The target was a cytosolic protein from Bacillaceae, possibly a single domain of it.

Target sequence: MSGIKTLLKRFRSECETSDKQEEEVLQTHYYKSMQNGTFNAVLELFSSSQYDILSESKDRGEITIRKNGTPQLFIVATVIGVRPLETAVDFKLSTDKGKILGTYSVLKAQIKNYYDVLDGKLTRVR

Starting minibinder: NIYKKERNFLARKSARYAKNNFENGSIDYKQLKDKYDFLYEFYKKAKEKELLEELEEVEKLLKEN

The two are predicted to dock like this:
Amino acid sequence: MSGIKTLLKRFRSECETSDKQEEEVLQTHYYKSMQNGTFNAVLELFSSSQYDILSESKDRGEITIRKNGTPQLFIVATVIGVRPLETAVDFKLSTDKGKILGTYSVLKAQIKNYYDVLDGKLTRVR
Amino acid sequence: NIYKKERNFLARKSARYAKNNFENGSIDYKQLKDKYDFLYEFYKKAKEKELLEELEEVEKLLKEN
């Protein structure tokens, strides 16, 4: 059944992570790190000139980012401690362009890249 | 409406994390109940199906405890 849903996803202009995602690359990453330290690592992902930080709240574990370019991407990251030394990181990416073939794959690739960078800086536990 | 979708995403994550934190003992019943009540007020305006699904899982925990 999921094969048909996967094919239709190729036209979506948004992509997000969760524990319940069908695709492994989109499943939430958990790190052996405190919330504040994890938050700083996530914030570093967006430190280059291609990003504008629209808002951040360390208390809520939320960051909203615009990635400049054509198309522009809107990015929301959540960084929430779920145990004293275990922090969940989730992403939602979207674009203002219509449902165009290839857009979903680009968004998914960006999420994979963000997680790959974090996995190299932090210790992933699940 | 991109702003609305982002708020819905954040609300869903908040509900999911509150459930997990209660199950692992990081928060108590009152904290879970307060989070549920706040997010349910948000749901009444947003009416997102996936948020309701997350809130129903929290409600089940509240009823069981």

All structures and binding outcomes here were predicted by computation, and none came from measurement.

The first step was Ser14→Arg, in the binder's first helix, where the serine had no consistent contact with the target. Predicted affinity increased, and the variant became the current lead. The arginine formed a salt bridge with target Glu62, which probably outweighed its closeness to the positive target Arg60 and the loss of a hydrogen bond from binder Asn24 to the backbone of target Val82.

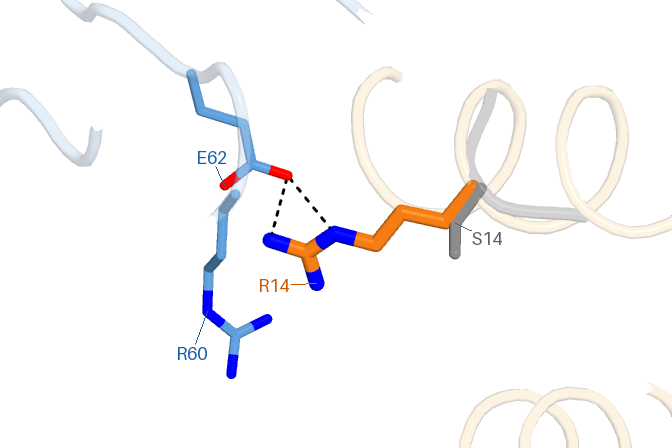
Ser14→Arg beside target Arg60 and Glu62, with the old side chain gray, the new one orange and target residues blue. Throughout, dashed lines are the polar contacts of just the one model drawn; only those that persist from model to model count as bonds in the text.

Phe9→Val replaced a ring that lay against the target's strands at Glu16, Val76, Asp90, Phe91 and Lys92. The modelled interaction became much weaker, and Phe9 stayed. The variant could not be placed reliably on the target. Valine was probably too short to cover the same surface.

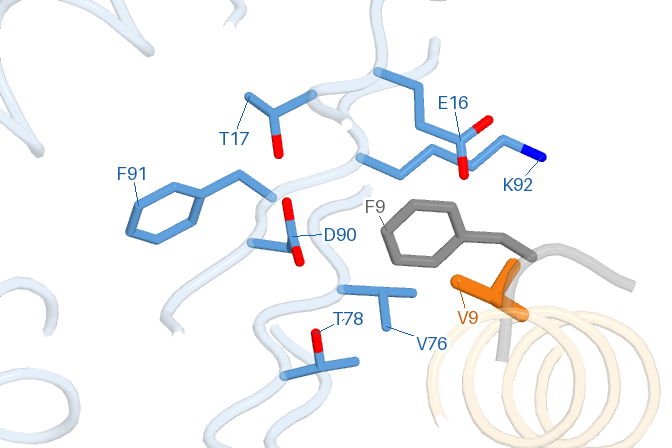
Phe9→Val among target Glu16, Val76, Asp90, Phe91 and Lys92.

Phe9→Lys put a long, positive side chain on that patch around target Val76. By the model, this variant was far less likely to bind than the current lead. No dependable binding arrangement emerged. A flexible chain lacks the ring's flat face, and its charge may have been unwelcome beside target Lys92.

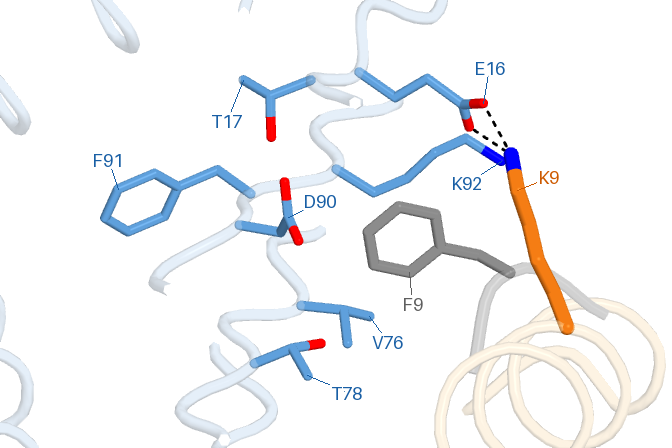
Phe9→Lys with target Glu16, Val76, Asp90 and Lys92.

Phe9→Tyr added a hydroxyl to the ring covering the same target residues. The replacement was predicted to impair binding and was dropped. Tyrosine still met target Glu16, Val76 and Lys92 but lost Asp90 and Phe91, although binder Asn24 regained its backbone hydrogen bond. Making room for the polar hydroxyl may have shifted the ring.

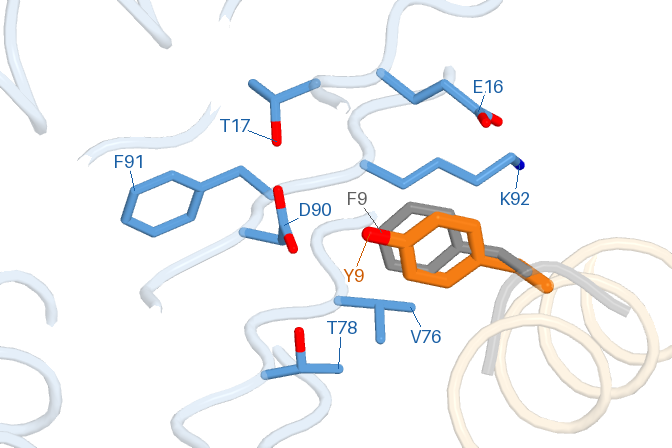
Phe9→Tyr against target Glu16, Val76, Asp90, Phe91 and Lys92.

Farther along the helix, Asn24→Ile changed a residue that only grazed target Val82 in the current lead. Predicted affinity was essentially unchanged, so Asn24 remained. Isoleucine made only glancing contact with target Val82 and Arg83, apparently burying too little surface to matter.

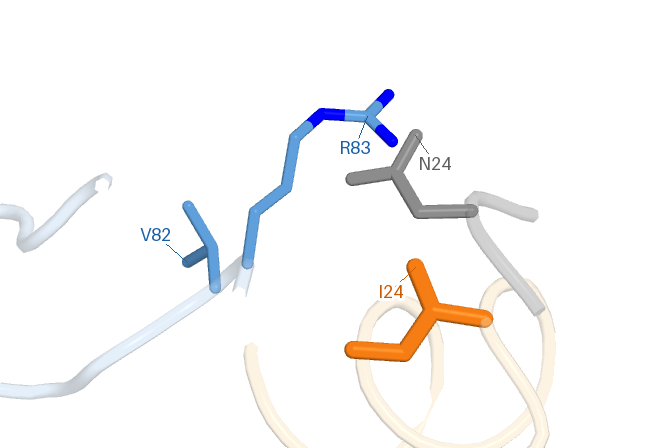
Asn24→Ile near target Val82 and Arg83.

Phe9→Ile exchanged the ring over target Val76, Phe91 and their neighbours for a branched hydrophobic side chain. Predicted affinity decreased sharply, and the current lead stood. The model gave no trustworthy placement for the variant. Together with the valine result, this suggested that the site needed the size and shape of a ring as well as hydrophobicity.

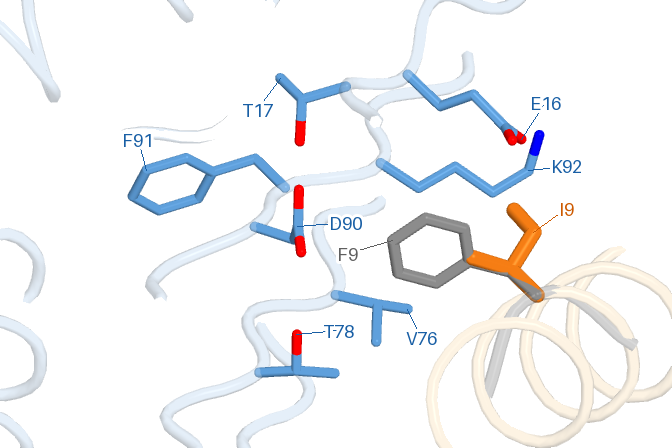
Phe9→Ile laid onto the current lead's pose, with target Val76, Asp90, Phe91 and Lys92.

The next step was Phe9→Asp + Arg16→Asp. The phenylalanine covered the patch around target Val76, while the arginine sat near the like charge of target Lys20. The pair was predicted to impair binding severely and was not kept. There was no reliable complex to inspect. Losing the ring could have been enough, given the earlier steps, but the two effects were not separated.

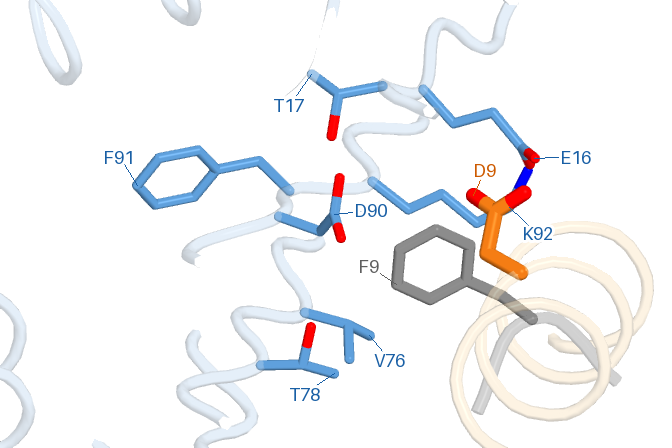
Phe9→Asp superimposed on the current lead's pose, with target Glu16, Val76, Asp90 and Lys92.

Leu10→Ile moved the branch point of a side chain resting on target Glu62 and Val76. The modelled interaction got stronger, making this the current lead. Isoleucine kept both contacts. Elsewhere, binder Phe9 reached target Thr78, binder Tyr17 reached target Tyr30, and binder Arg14 hydrogen-bonded to the backbone of target Arg60, while binder Glu6 lost its hydrogen bond to target Ser94. The new shape may have let the whole helix settle more snugly.

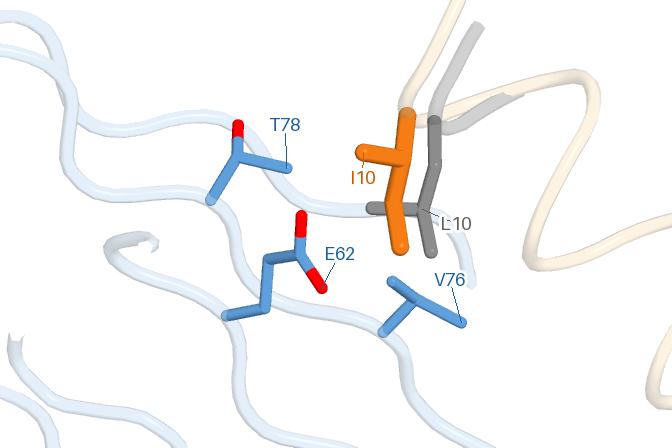
Leu10→Ile with target Glu62, Val76 and Thr78.

Tyr17→Phe removed the hydroxyl from a residue that touched target Tyr30, Ile80, Val82 and Ala88 and hydrogen-bonded to target Asp90. Predicted affinity decreased, and Tyr17 was retained. Phenylalanine preserved the packing but could not make the hydrogen bond, which suggested that the bond was useful in this design.

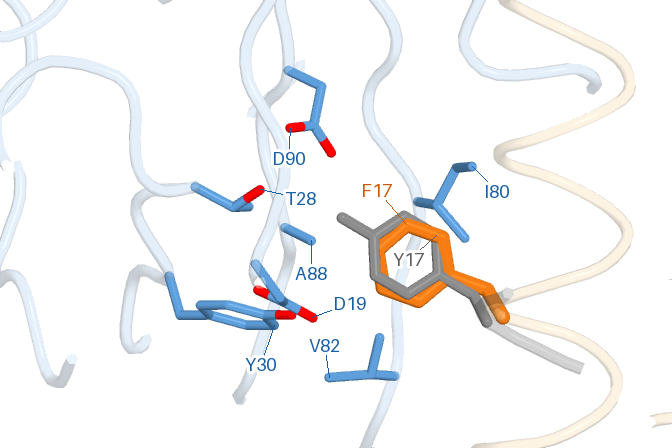
Tyr17→Phe among target Tyr30, Ile80, Val82, Ala88 and Asp90.

Lys5→Tyr + Asn24→Trp placed aromatic residues toward both ends of the helix. The lysine had formed a salt bridge with target Glu14, and the asparagine had leaned on target Arg83. The model rated the variant much less likely to bind, and it was set aside. Its position on the target was uncertain. The lost charge pair, the bulk of tryptophan or both could have been responsible.

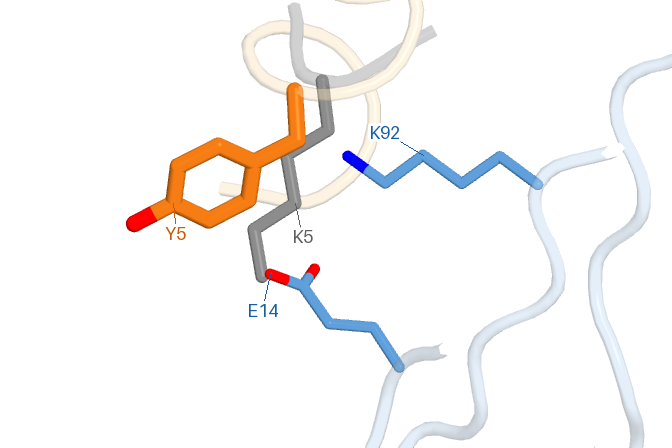
Lys5→Tyr beside target Glu14 and Lys92.

Asn21→Ser shortened a polar side chain that lay against target Val82. This was predicted to improve binding and was carried into the current lead. Serine hydrogen-bonded to the backbone of that valine, while binder Ile2 lost contact with target Phe74. The smaller residue probably presented its polar group at a better distance from the target's main chain.

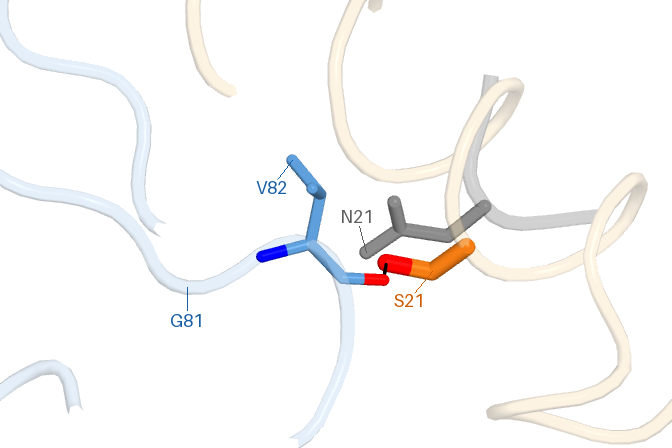
Asn21→Ser next to target Gly81 and Val82.

In Ile2→Ser + Lys5→Arg, the isoleucine had only brushed target Glu62 and Thr64, and the lysine had paired with target Glu14. The modelled interaction was about as strong as before, so neither replacement was adopted. Serine found no lasting contact, while arginine kept the salt bridge and also rested against the glutamate. Conserving the charge and giving up a marginal contact apparently changed little.

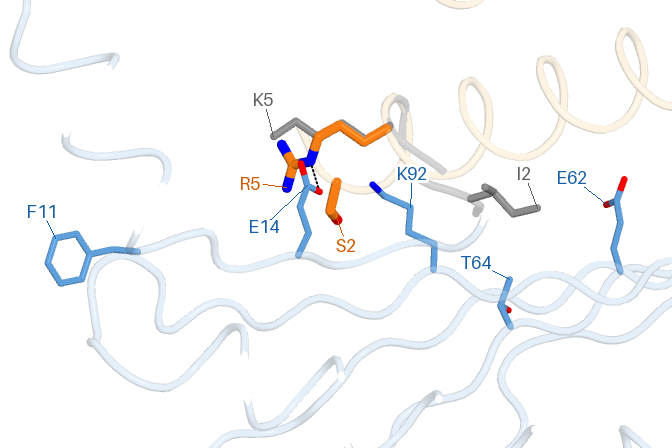
Ile2→Ser + Lys5→Arg with target Glu14, Glu62 and Thr64.

Ile10→Val trimmed the side chain touching target Glu62 and Val76. Predicted affinity held roughly level, and Ile10 stayed. Valine met target Glu62 and Thr78, and binder Arg14 lost contact with target Ile80. Valine and isoleucine both branch at the beta carbon, unlike leucine, so that shape may have mattered more than size.

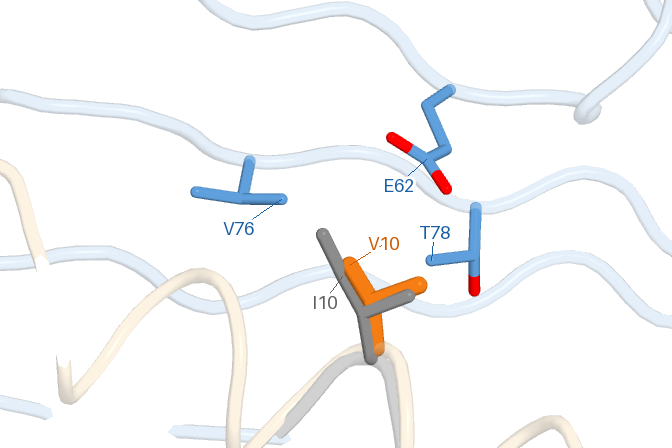
Ile10→Val against target Glu62, Val76 and Thr78.

Arg14→Leu replaced a residue that by then formed a salt bridge with target Glu62, hydrogen-bonded to the backbone of target Arg60, and lay along target Arg60 and Ile80. The modelled interaction weakened, and Arg14 was kept. Leucine retained only the Ile80 contact, although binder Ile2 returned to target Phe74. Like the original serine, it lacked the reach and charge that probably made arginine useful here.

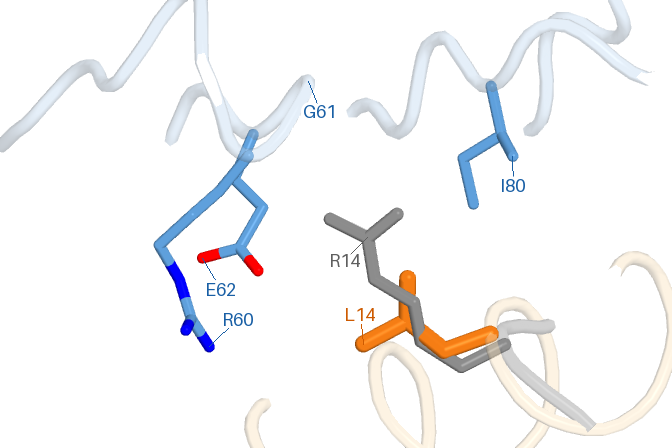
Arg14→Leu with target Arg60, Glu62 and Ile80.

Arg12→Tyr changed the binder's salt-bridge partner for target Glu16. Predicted affinity fell steeply, leaving the current lead in place. Tyrosine merely skimmed target Lys20. Binder Glu57, in the third helix, lost its salt bridge to that lysine, and binder Arg14 left target Ile80. Binder Glu6 gained contact with target Lys92 and a hydrogen bond to target Ser94, but these seemingly could not offset the lost charge pairs.

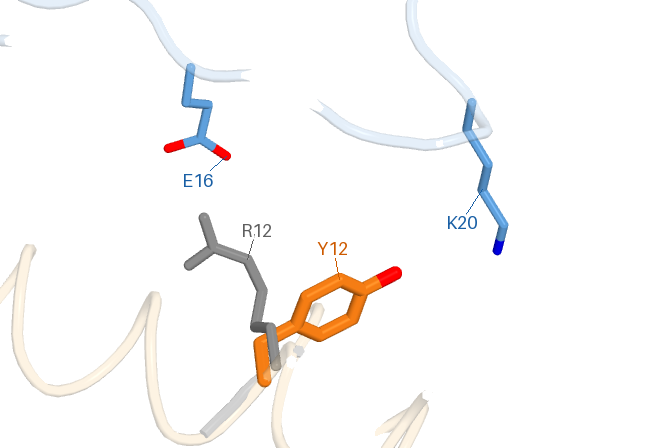
Arg12→Tyr near target Glu16 and Lys20.

Glu6→His + Asn20→Ile altered a glutamate lying on target Phe74 and Val76 and an asparagine in faint contact with target Asp19, Tyr30 and Arg126. By the model, the variant was more likely to bind, and it became the current lead. Histidine touched target Val76, and isoleucine settled against target Val82. Binder Ile2 regained target Phe74 and binder Asn24 hydrogen-bonded to target Arg83, while binder Ser21 lost its backbone hydrogen bond. Removing a charge from a hydrophobic surface and covering Val82 were both plausible benefits, but neither replacement was tried alone.

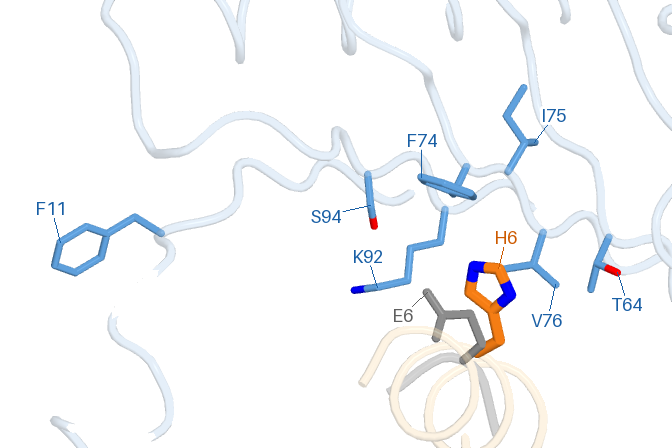
Glu6→His with target Phe74, Val76, Lys92 and Ser94.

His6→Ala + Tyr17→Phe changed the histidine on target Val76 and the tyrosine that lay among target Tyr30, Ile80, Val82, Ala88 and Asp90, hydrogen-bonding to the aspartate. Predicted affinity was about the same, and the current lead was retained. Alanine touched target Phe74, and phenylalanine kept the tyrosine's partners except Asp90. Since Tyr17→Phe alone had been unfavourable earlier, either alanine compensated or the hydroxyl mattered less in this background. The contacts did not settle which.

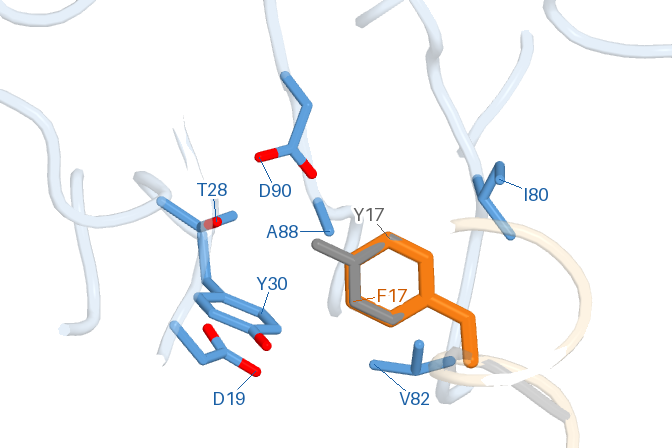
Tyr17→Phe with target Tyr30, Ile80, Val82, Ala88 and Asp90.

The best design of the series carried Glu6→His + Leu10→Ile + Ser14→Arg + Asn20→Ile + Asn21→Ser. Its interface was modelled with confidence, and it was predicted to be far more likely to bind than the starting design.

Final sequence: NIYKKHRNFIARKRARYAKISFENGSIDYKQLKDKYDFLYEFYKKAKEKELLEELEEVEKLLKEN

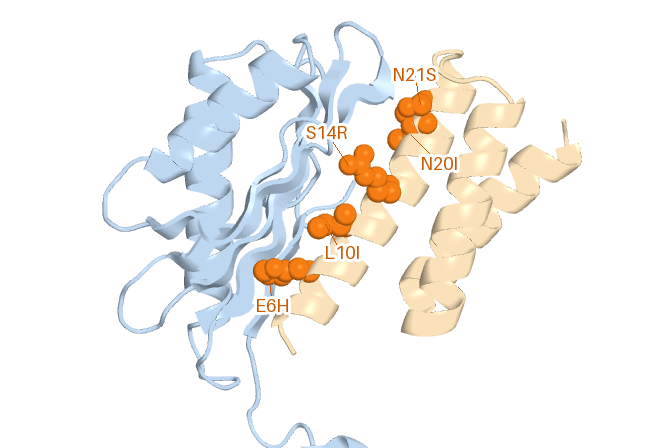
The whole final complex, with the target pale blue, the binder pale orange and side chains that differ from the start as orange spheres.

The predictions favoured a binder helix laid across the target's strands, with aromatic rings at positions 9 and 17. Phenylalanine at 9, over target Val76 and Phe91, outperformed every replacement tried. Tyrosine was the safer choice at 17, packing around target Ile80 while hydrogen-bonding to target Asp90, although phenylalanine was tolerated in one combination. Binder position 10 preferred isoleucine or valine to leucine, and position 21 preferred serine to asparagine. His6 and Ile20 were favoured as a pair.

Around this core, the favoured designs matched the target's acidic residues with positive side chains: binder Lys5 or Arg5 with target Glu14, binder Arg12 with target Glu16, and binder Arg14 with target Glu62. Binder Lys13 also paired with target Asp90, and binder Glu54 and Glu57 with target Lys20, though those positions were never varied. The predictions argued against a nonaromatic residue at binder position 9, against trading Arg12 or Arg14 for uncharged side chains, and against bulky aromatics at 5 and 24 together.